The target is the putative septation protein SpoVG from Thermoanaerobacter sp.

Target sequence: MEITDVRVRKLNEEGKMKAVVSVTFDNEFVVHDIKVIEGQNGLFIAMPSRKTPEGEFKDIAHPINSDTRNKLQSAILKEYEKAKEQEAAHKE

Starting minibinder: GSNSEEDEELLEVFMSAMREFEYGLISIEELKEYFQDLAPAMSDPALAQEMRNEYEALMEKVKNQ

Every structure here is a prediction, and every statement about binding is inferred from those structures, with nothing measured.

Due to E12A/E29K/E54R, the predicted interaction is reinforced. In the binder's first helix, E12 hydrogen bonds to target S49 and rests on target F57; alanine gives up the bond but stays against the ring. Position 29, in helix 2, makes no lasting contact with either charge. In helix 3, R54 forms a salt bridge to target E56, where the glutamate had no partner. The gain could come from that pairing or from having a nonpolar group beside F57, but the mutations arrive together and cannot be separated. All three are carried forward as the parent for the next step.

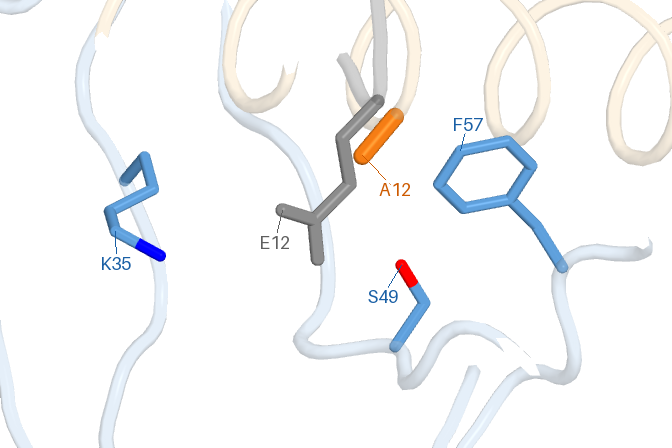
E12A near target K35, S49 and F57, with the old side chain gray, the new one orange and target residues blue. These views use one predicted model apiece and draw its polar contacts as dashes; a bond that most other predictions lack is treated as absent in the text.

With A17N installed, the design is expected to prove an equivalent binder. A17, in helix 1, has no persistent contact, and the longer asparagine only grazes target F44, I45, A46 and R69. Nearby, binder V13 picks up target K35 and binder S16 hydrogen bonds to the backbone of target M47. These additions bring no net benefit, and the parent keeps its alanine.

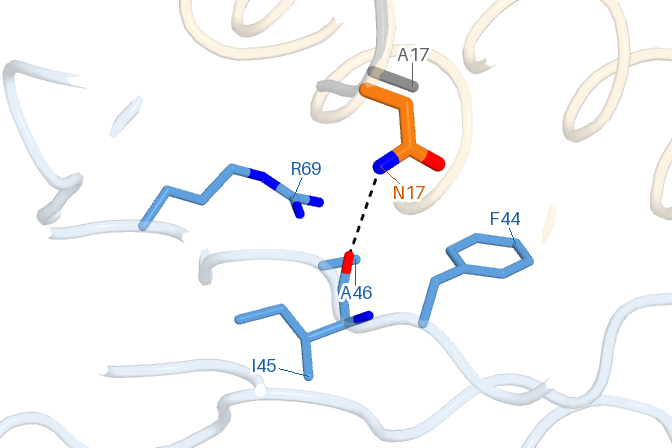
A17N with target F44, I45, A46 and R69.

Predicted binding after Y34R is stronger. The tyrosine in helix 2 lies against target F44, and arginine preserves that packing, as its long aliphatic stem and flat guanidinium group can do on an aromatic ring. It also brings a positive charge close to target R69, which ought to be unfavorable. A cation–π interaction with F44 might outweigh the repulsion, though the contacts alone do not explain the gain. R34 joins the parent.

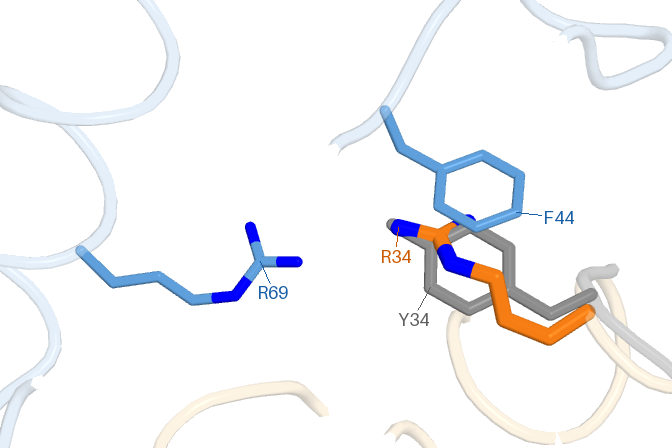
Y34R with target F44 and R69.

A17N, made now on the R34 parent, leaves the design a much weaker binder in the prediction. The asparagine just brushes target F44, and binder L10 loses its packing against target K16. The same mutation was harmless alongside Y34, so its cost depends on context. Both N17 and R34 reach toward F44, and one possibility is that this spot accommodates a polar amide less readily once arginine is there. The parent stands.

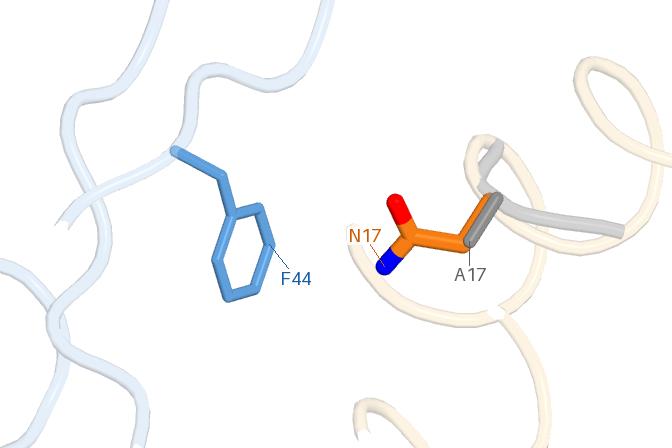
A17N with target F44.

Due to D44S, the modelled interaction changes very little. This binder residue sits in the loop after helix 2 and makes no sustained contact as aspartate or serine. Its negative charge appears to matter little to the interface, and the mutation is not retained.

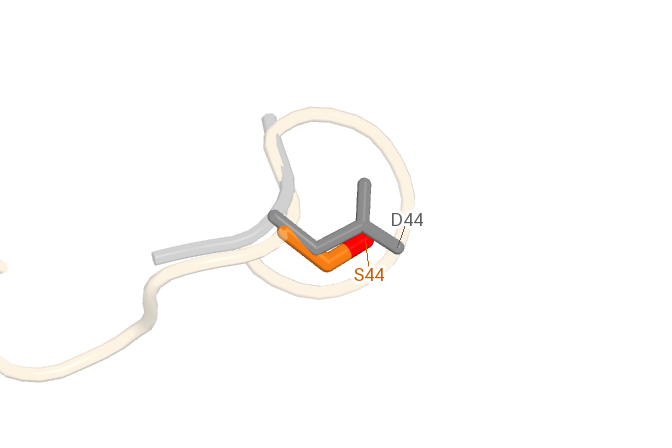
D44S, with no target residue near enough to draw.

With R54Q installed, the design should be about as good a binder as the parent, going by the model. In the current parent, R54 hydrogen bonds to the backbone of target G55 instead of pairing with E56, and the shorter, neutral glutamine engages neither. An arginine that switches partners and can be replaced at no clear cost is probably peripheral, which cautions against crediting it with the first step's gain. R54 stays.

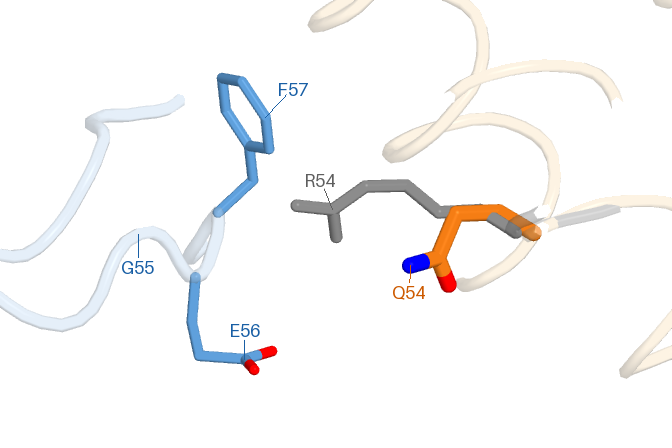
R54Q with target G55, E56 and F57.

Computed binding after G1S/A17N/F21V is weaker. Neither the binder's N-terminal residue nor position 21 in helix 1 has a lasting contact before or after, while N17 skims target F44 and A46. The asparagine is the natural suspect, having already been costly on this parent, although trimming a phenylalanine to valine could also alter the binder's own packing. None of the three is kept.

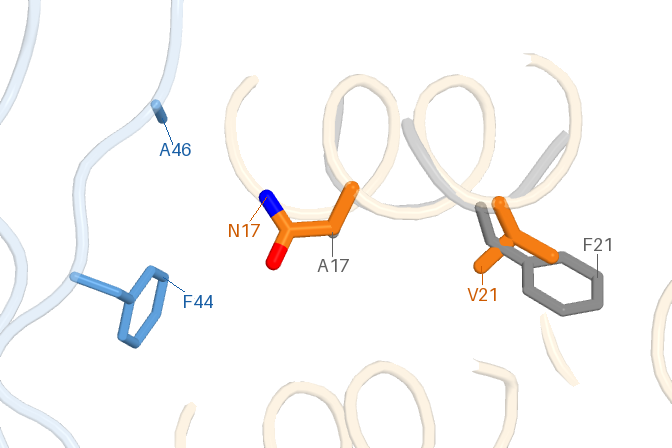
A17N and F21V with target F44 and A46.

N3S/A17N/A57K leaves the design a weaker predicted binder. Binder positions 3 and 57, in helices 1 and 3, stay clear of the target. N17 makes only glancing contact with target F44 and I45, and binder L10 again comes away from target K16. That echoes A17N alone on this parent and suggests the same cause, though the loss is smaller here. The parent is unchanged.

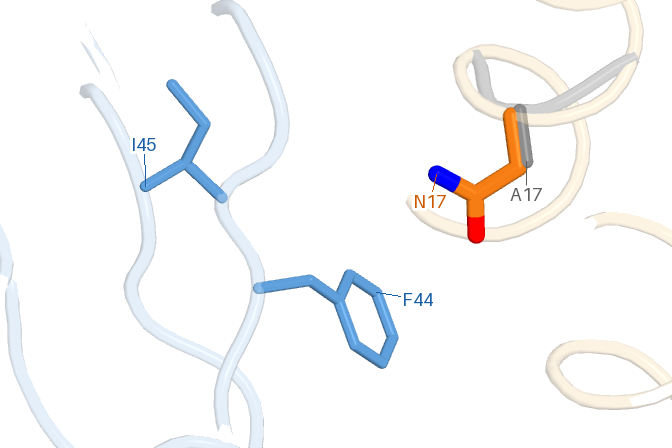
A17N with target F44 and I45.

Due to L25S, the predicted interaction is severely undermined. L25 sits in the loop between the binder's first two helices, where it packs against target P63, I64 and N65 and makes a backbone hydrogen bond to S66. Serine retains only faint contact with that stretch, and the neighboring backbone bond from binder G24 to S66 goes too. My reading is that the leucine's hydrophobic bulk seats the loop so that its backbone can pair with the target. New contacts from binder S16 to target D59 and from binder R19 to target K58 do not compensate, so leucine remains.

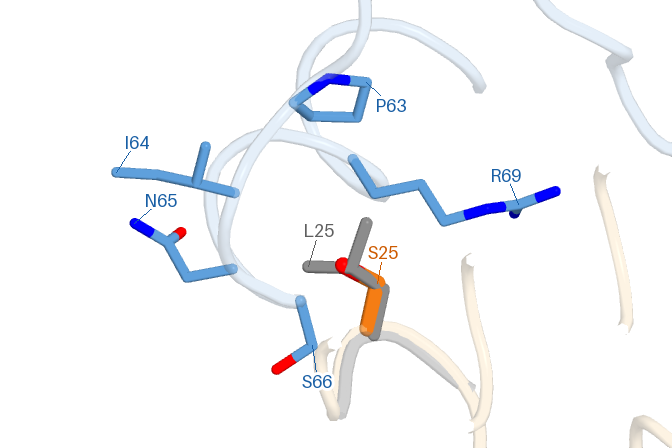
L25S with target P63, I64, N65, S66 and R69.

With A17N/F35Y/P40S installed, the model points to a far inferior binder. Positions 35 and 40 in helix 2 have no regular contact in either form, and N17 once more only grazes target F44. The losses lie elsewhere: binder L10 leaves target K16, G24 loses its bond to target S66, and L25 slips off target I64. Both helix 1 and the loop are thus disturbed without any direct contact being mutated away. A17N could account for a drop this large, but the other two may contribute, and all are discarded.

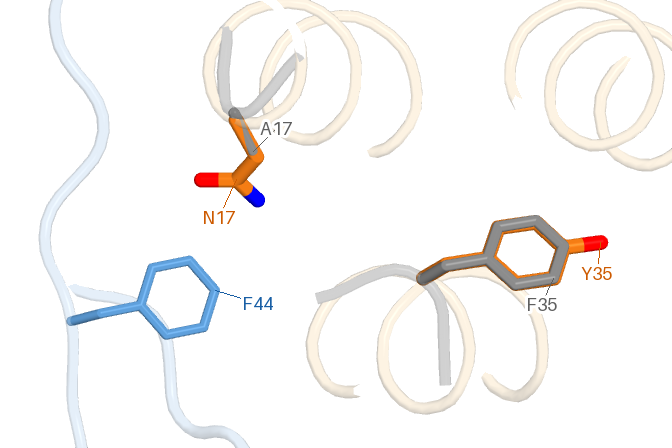
A17N and F35Y with target F44.

Predicted binding after A57K is essentially the same. Neither alanine nor lysine at this helix 3 position engages the target. Its neutrality here makes it an unlikely cause of the loss with N3S/A17N/A57K. The parent keeps A57.

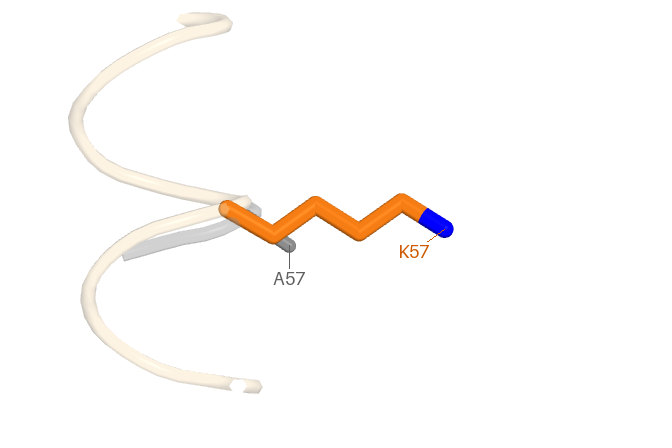
A57K, with no target residue within drawing range.

A12V/E33Q/L38S leaves the design a far weaker binder by prediction. V12 keeps the contact with target F57 and adds one with S49, but the salt bridge from binder E8 to target K51 disappears. In helix 2, Q33 turns the glutamate's hydrogen bond to target N41 into a marginal touch, and S38 loses the leucine's light contact with target I37. Binder R19 gains target K58. A β-branched valine suits a helix less well than alanine, and serine may loosen the binder's core, so there are several plausible causes. The parent is retained.

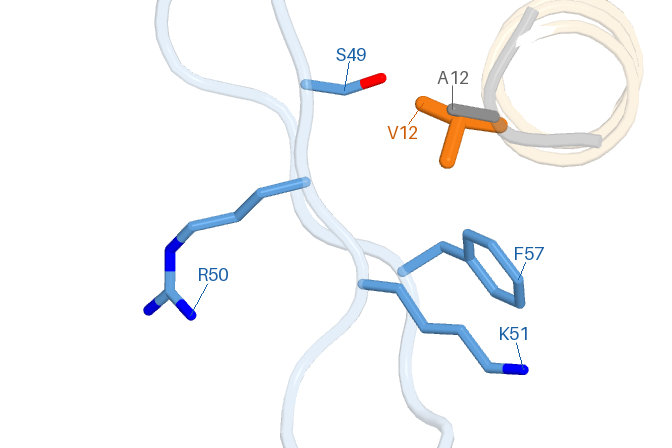
A12V with target S49, R50, K51 and F57.

Due to E5R, the computed interaction barely shifts. The mutation reverses a charge near the start of helix 1, but neither side chain finds a stable partner on the target. As at binder positions 44 and 57, charge away from the interface seems to count for little. E5 stays.

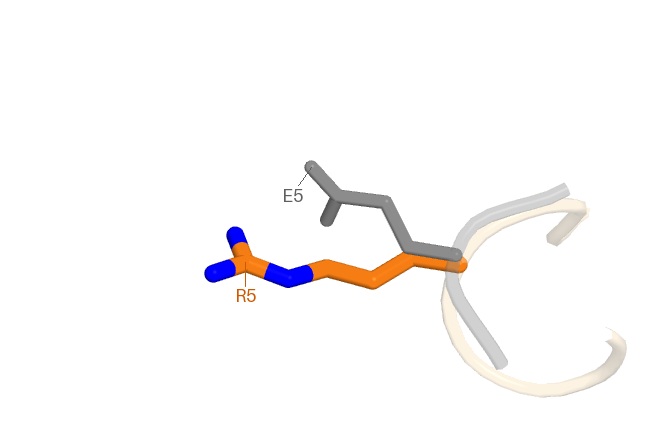
E5R, with no target residue close enough to show.

With R19Y/E33A/R54N installed, the design is predicted to be an inferior binder. R19, in helix 1, packs on target F57 and D59, hydrogen bonds to the F57 backbone and forms a salt bridge with D59. Tyrosine lies against target K58, D59 and H62 and hydrogen bonds to H62, but cannot supply the charge. Around it, binder Y23 loses its bond to D59 and gains target I64, S16 bonds to D59, and E20 comes unfavorably near that same carboxylate.

The other two mutations remove the bonds to target N41 and G55, and binder E8 and L10 lose target K51 and K16. Since R54 was replaceable by glutamine, I suspect the rearrangement around D59, without being able to exclude E33A. The parent carries on.

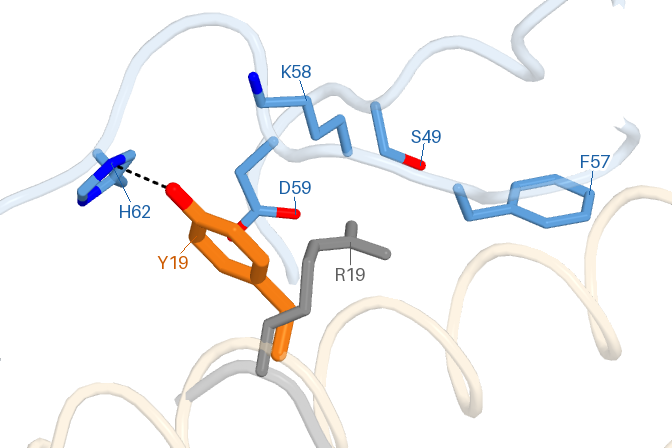
R19Y with target S49, F57, K58, D59 and H62.

Modelled binding after E20Q/L25H/E33S is much weaker. E20, in helix 1, forms a salt bridge with target R69, whereas the neutral glutamine rests on target H62. H25 keeps only I64 of the leucine's three packing partners, and its backbone bonds to target R69 instead of S66. S33 loses target N41. Binder G24 also lets go of S66, and R19 and Y23 lose contacts with target D59. New polar links from binder E6 and D7 to target K16, and from S16 to D59, suggest a shifted pose. The result fits a need for a nonpolar residue at 25, though this step does not isolate it, and nothing is kept.

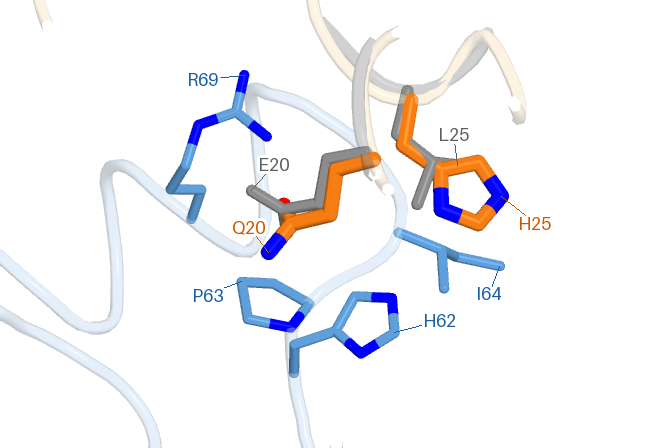
L25H and E20Q with target H62, P63, I64 and R69, the old binder superposed on the new pose.

Q36N leaves the design an equally good binder in the model. The glutamine in helix 2 only brushes target Q40, and with asparagine a backbone hydrogen bond to Q40 appears. A bond at an exposed edge may be worth little more than the water it displaces, which would explain the lack of benefit. The parent keeps Q36.

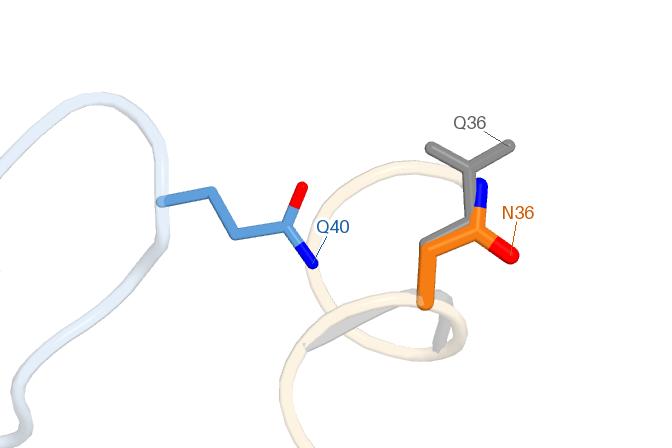
Q36N with target Q40.

Due to L11F/A12K/D37I, the predicted interaction is undermined. F11 and K12 both remain on target F57, and the lysine adds a hydrogen bond to the S49 backbone. In helix 2, I37 still packs on target G39 and Q40 and reaches K16, but cannot make the aspartate's bond to the Q40 backbone. Binder V13 gains target F44 and S16 gains D59, while E8, L10 and R54 lose target K51, K16 and G55. Extra bulk beside F57 may displace helix 1, or the lost aspartate bond may be responsible. The mutations are not adopted.

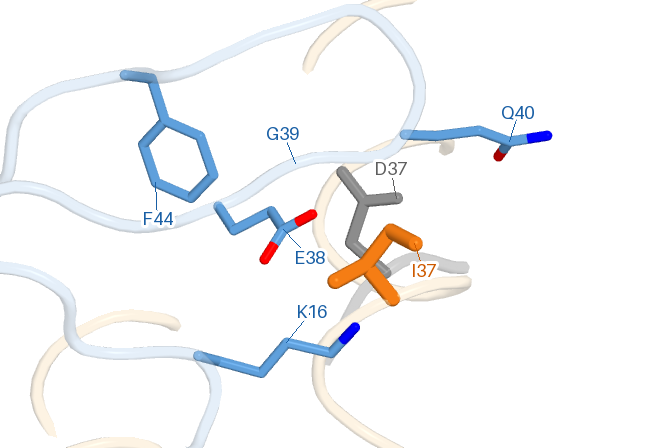
D37I with target K16, E38, G39, Q40 and F44.

The best design of the run is therefore E12A/E29K/Y34R/E54R, predicted to bind far better than the start, with a confidently modelled interface.

Final sequence: GSNSEEDEELLAVFMSAMREFEYGLISIKELKERFQDLAPAMSDPALAQEMRNRYEALMEKVKNQ

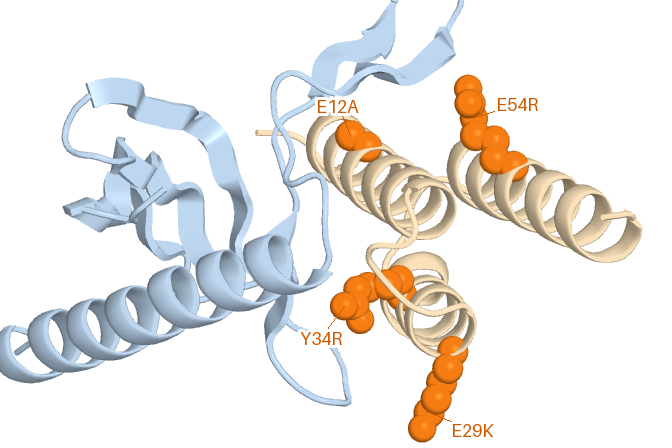
The final complex, with the target pale blue, the binder pale orange and the side chains that differ from the start as orange spheres.

For this target, the predictions favor a binder that sets a hydrophobic side chain, here L25, against target P63, I64 and N65, with the backbone of binder residues 24 and 25 bonded to S66. Every step that loses the G24 bond fares much worse. Helix 1 should cover target F57 with nonpolar residues at 11, 12 and 15, and lay V13 on target I37 and A46. Alanine suffices at 12, and larger replacements appear only in weaker combinations. Over target F44, arginine at 34 is preferred to tyrosine, and in its presence position 17 is best left as alanine, avoiding asparagine.

The predictions also favor keeping the polar partners: binder R19 and Y23 for target D59, E20 for R69, E8 for K51, and E33 and D37 for N41 and the Q40 backbone, along with L10 against K16. The evidence for these is less direct, because none was mutated alone. Little is gained by changing charges away from the interface, and new edge contacts are not expected to repay the loss of the loop anchor or the network around target D59.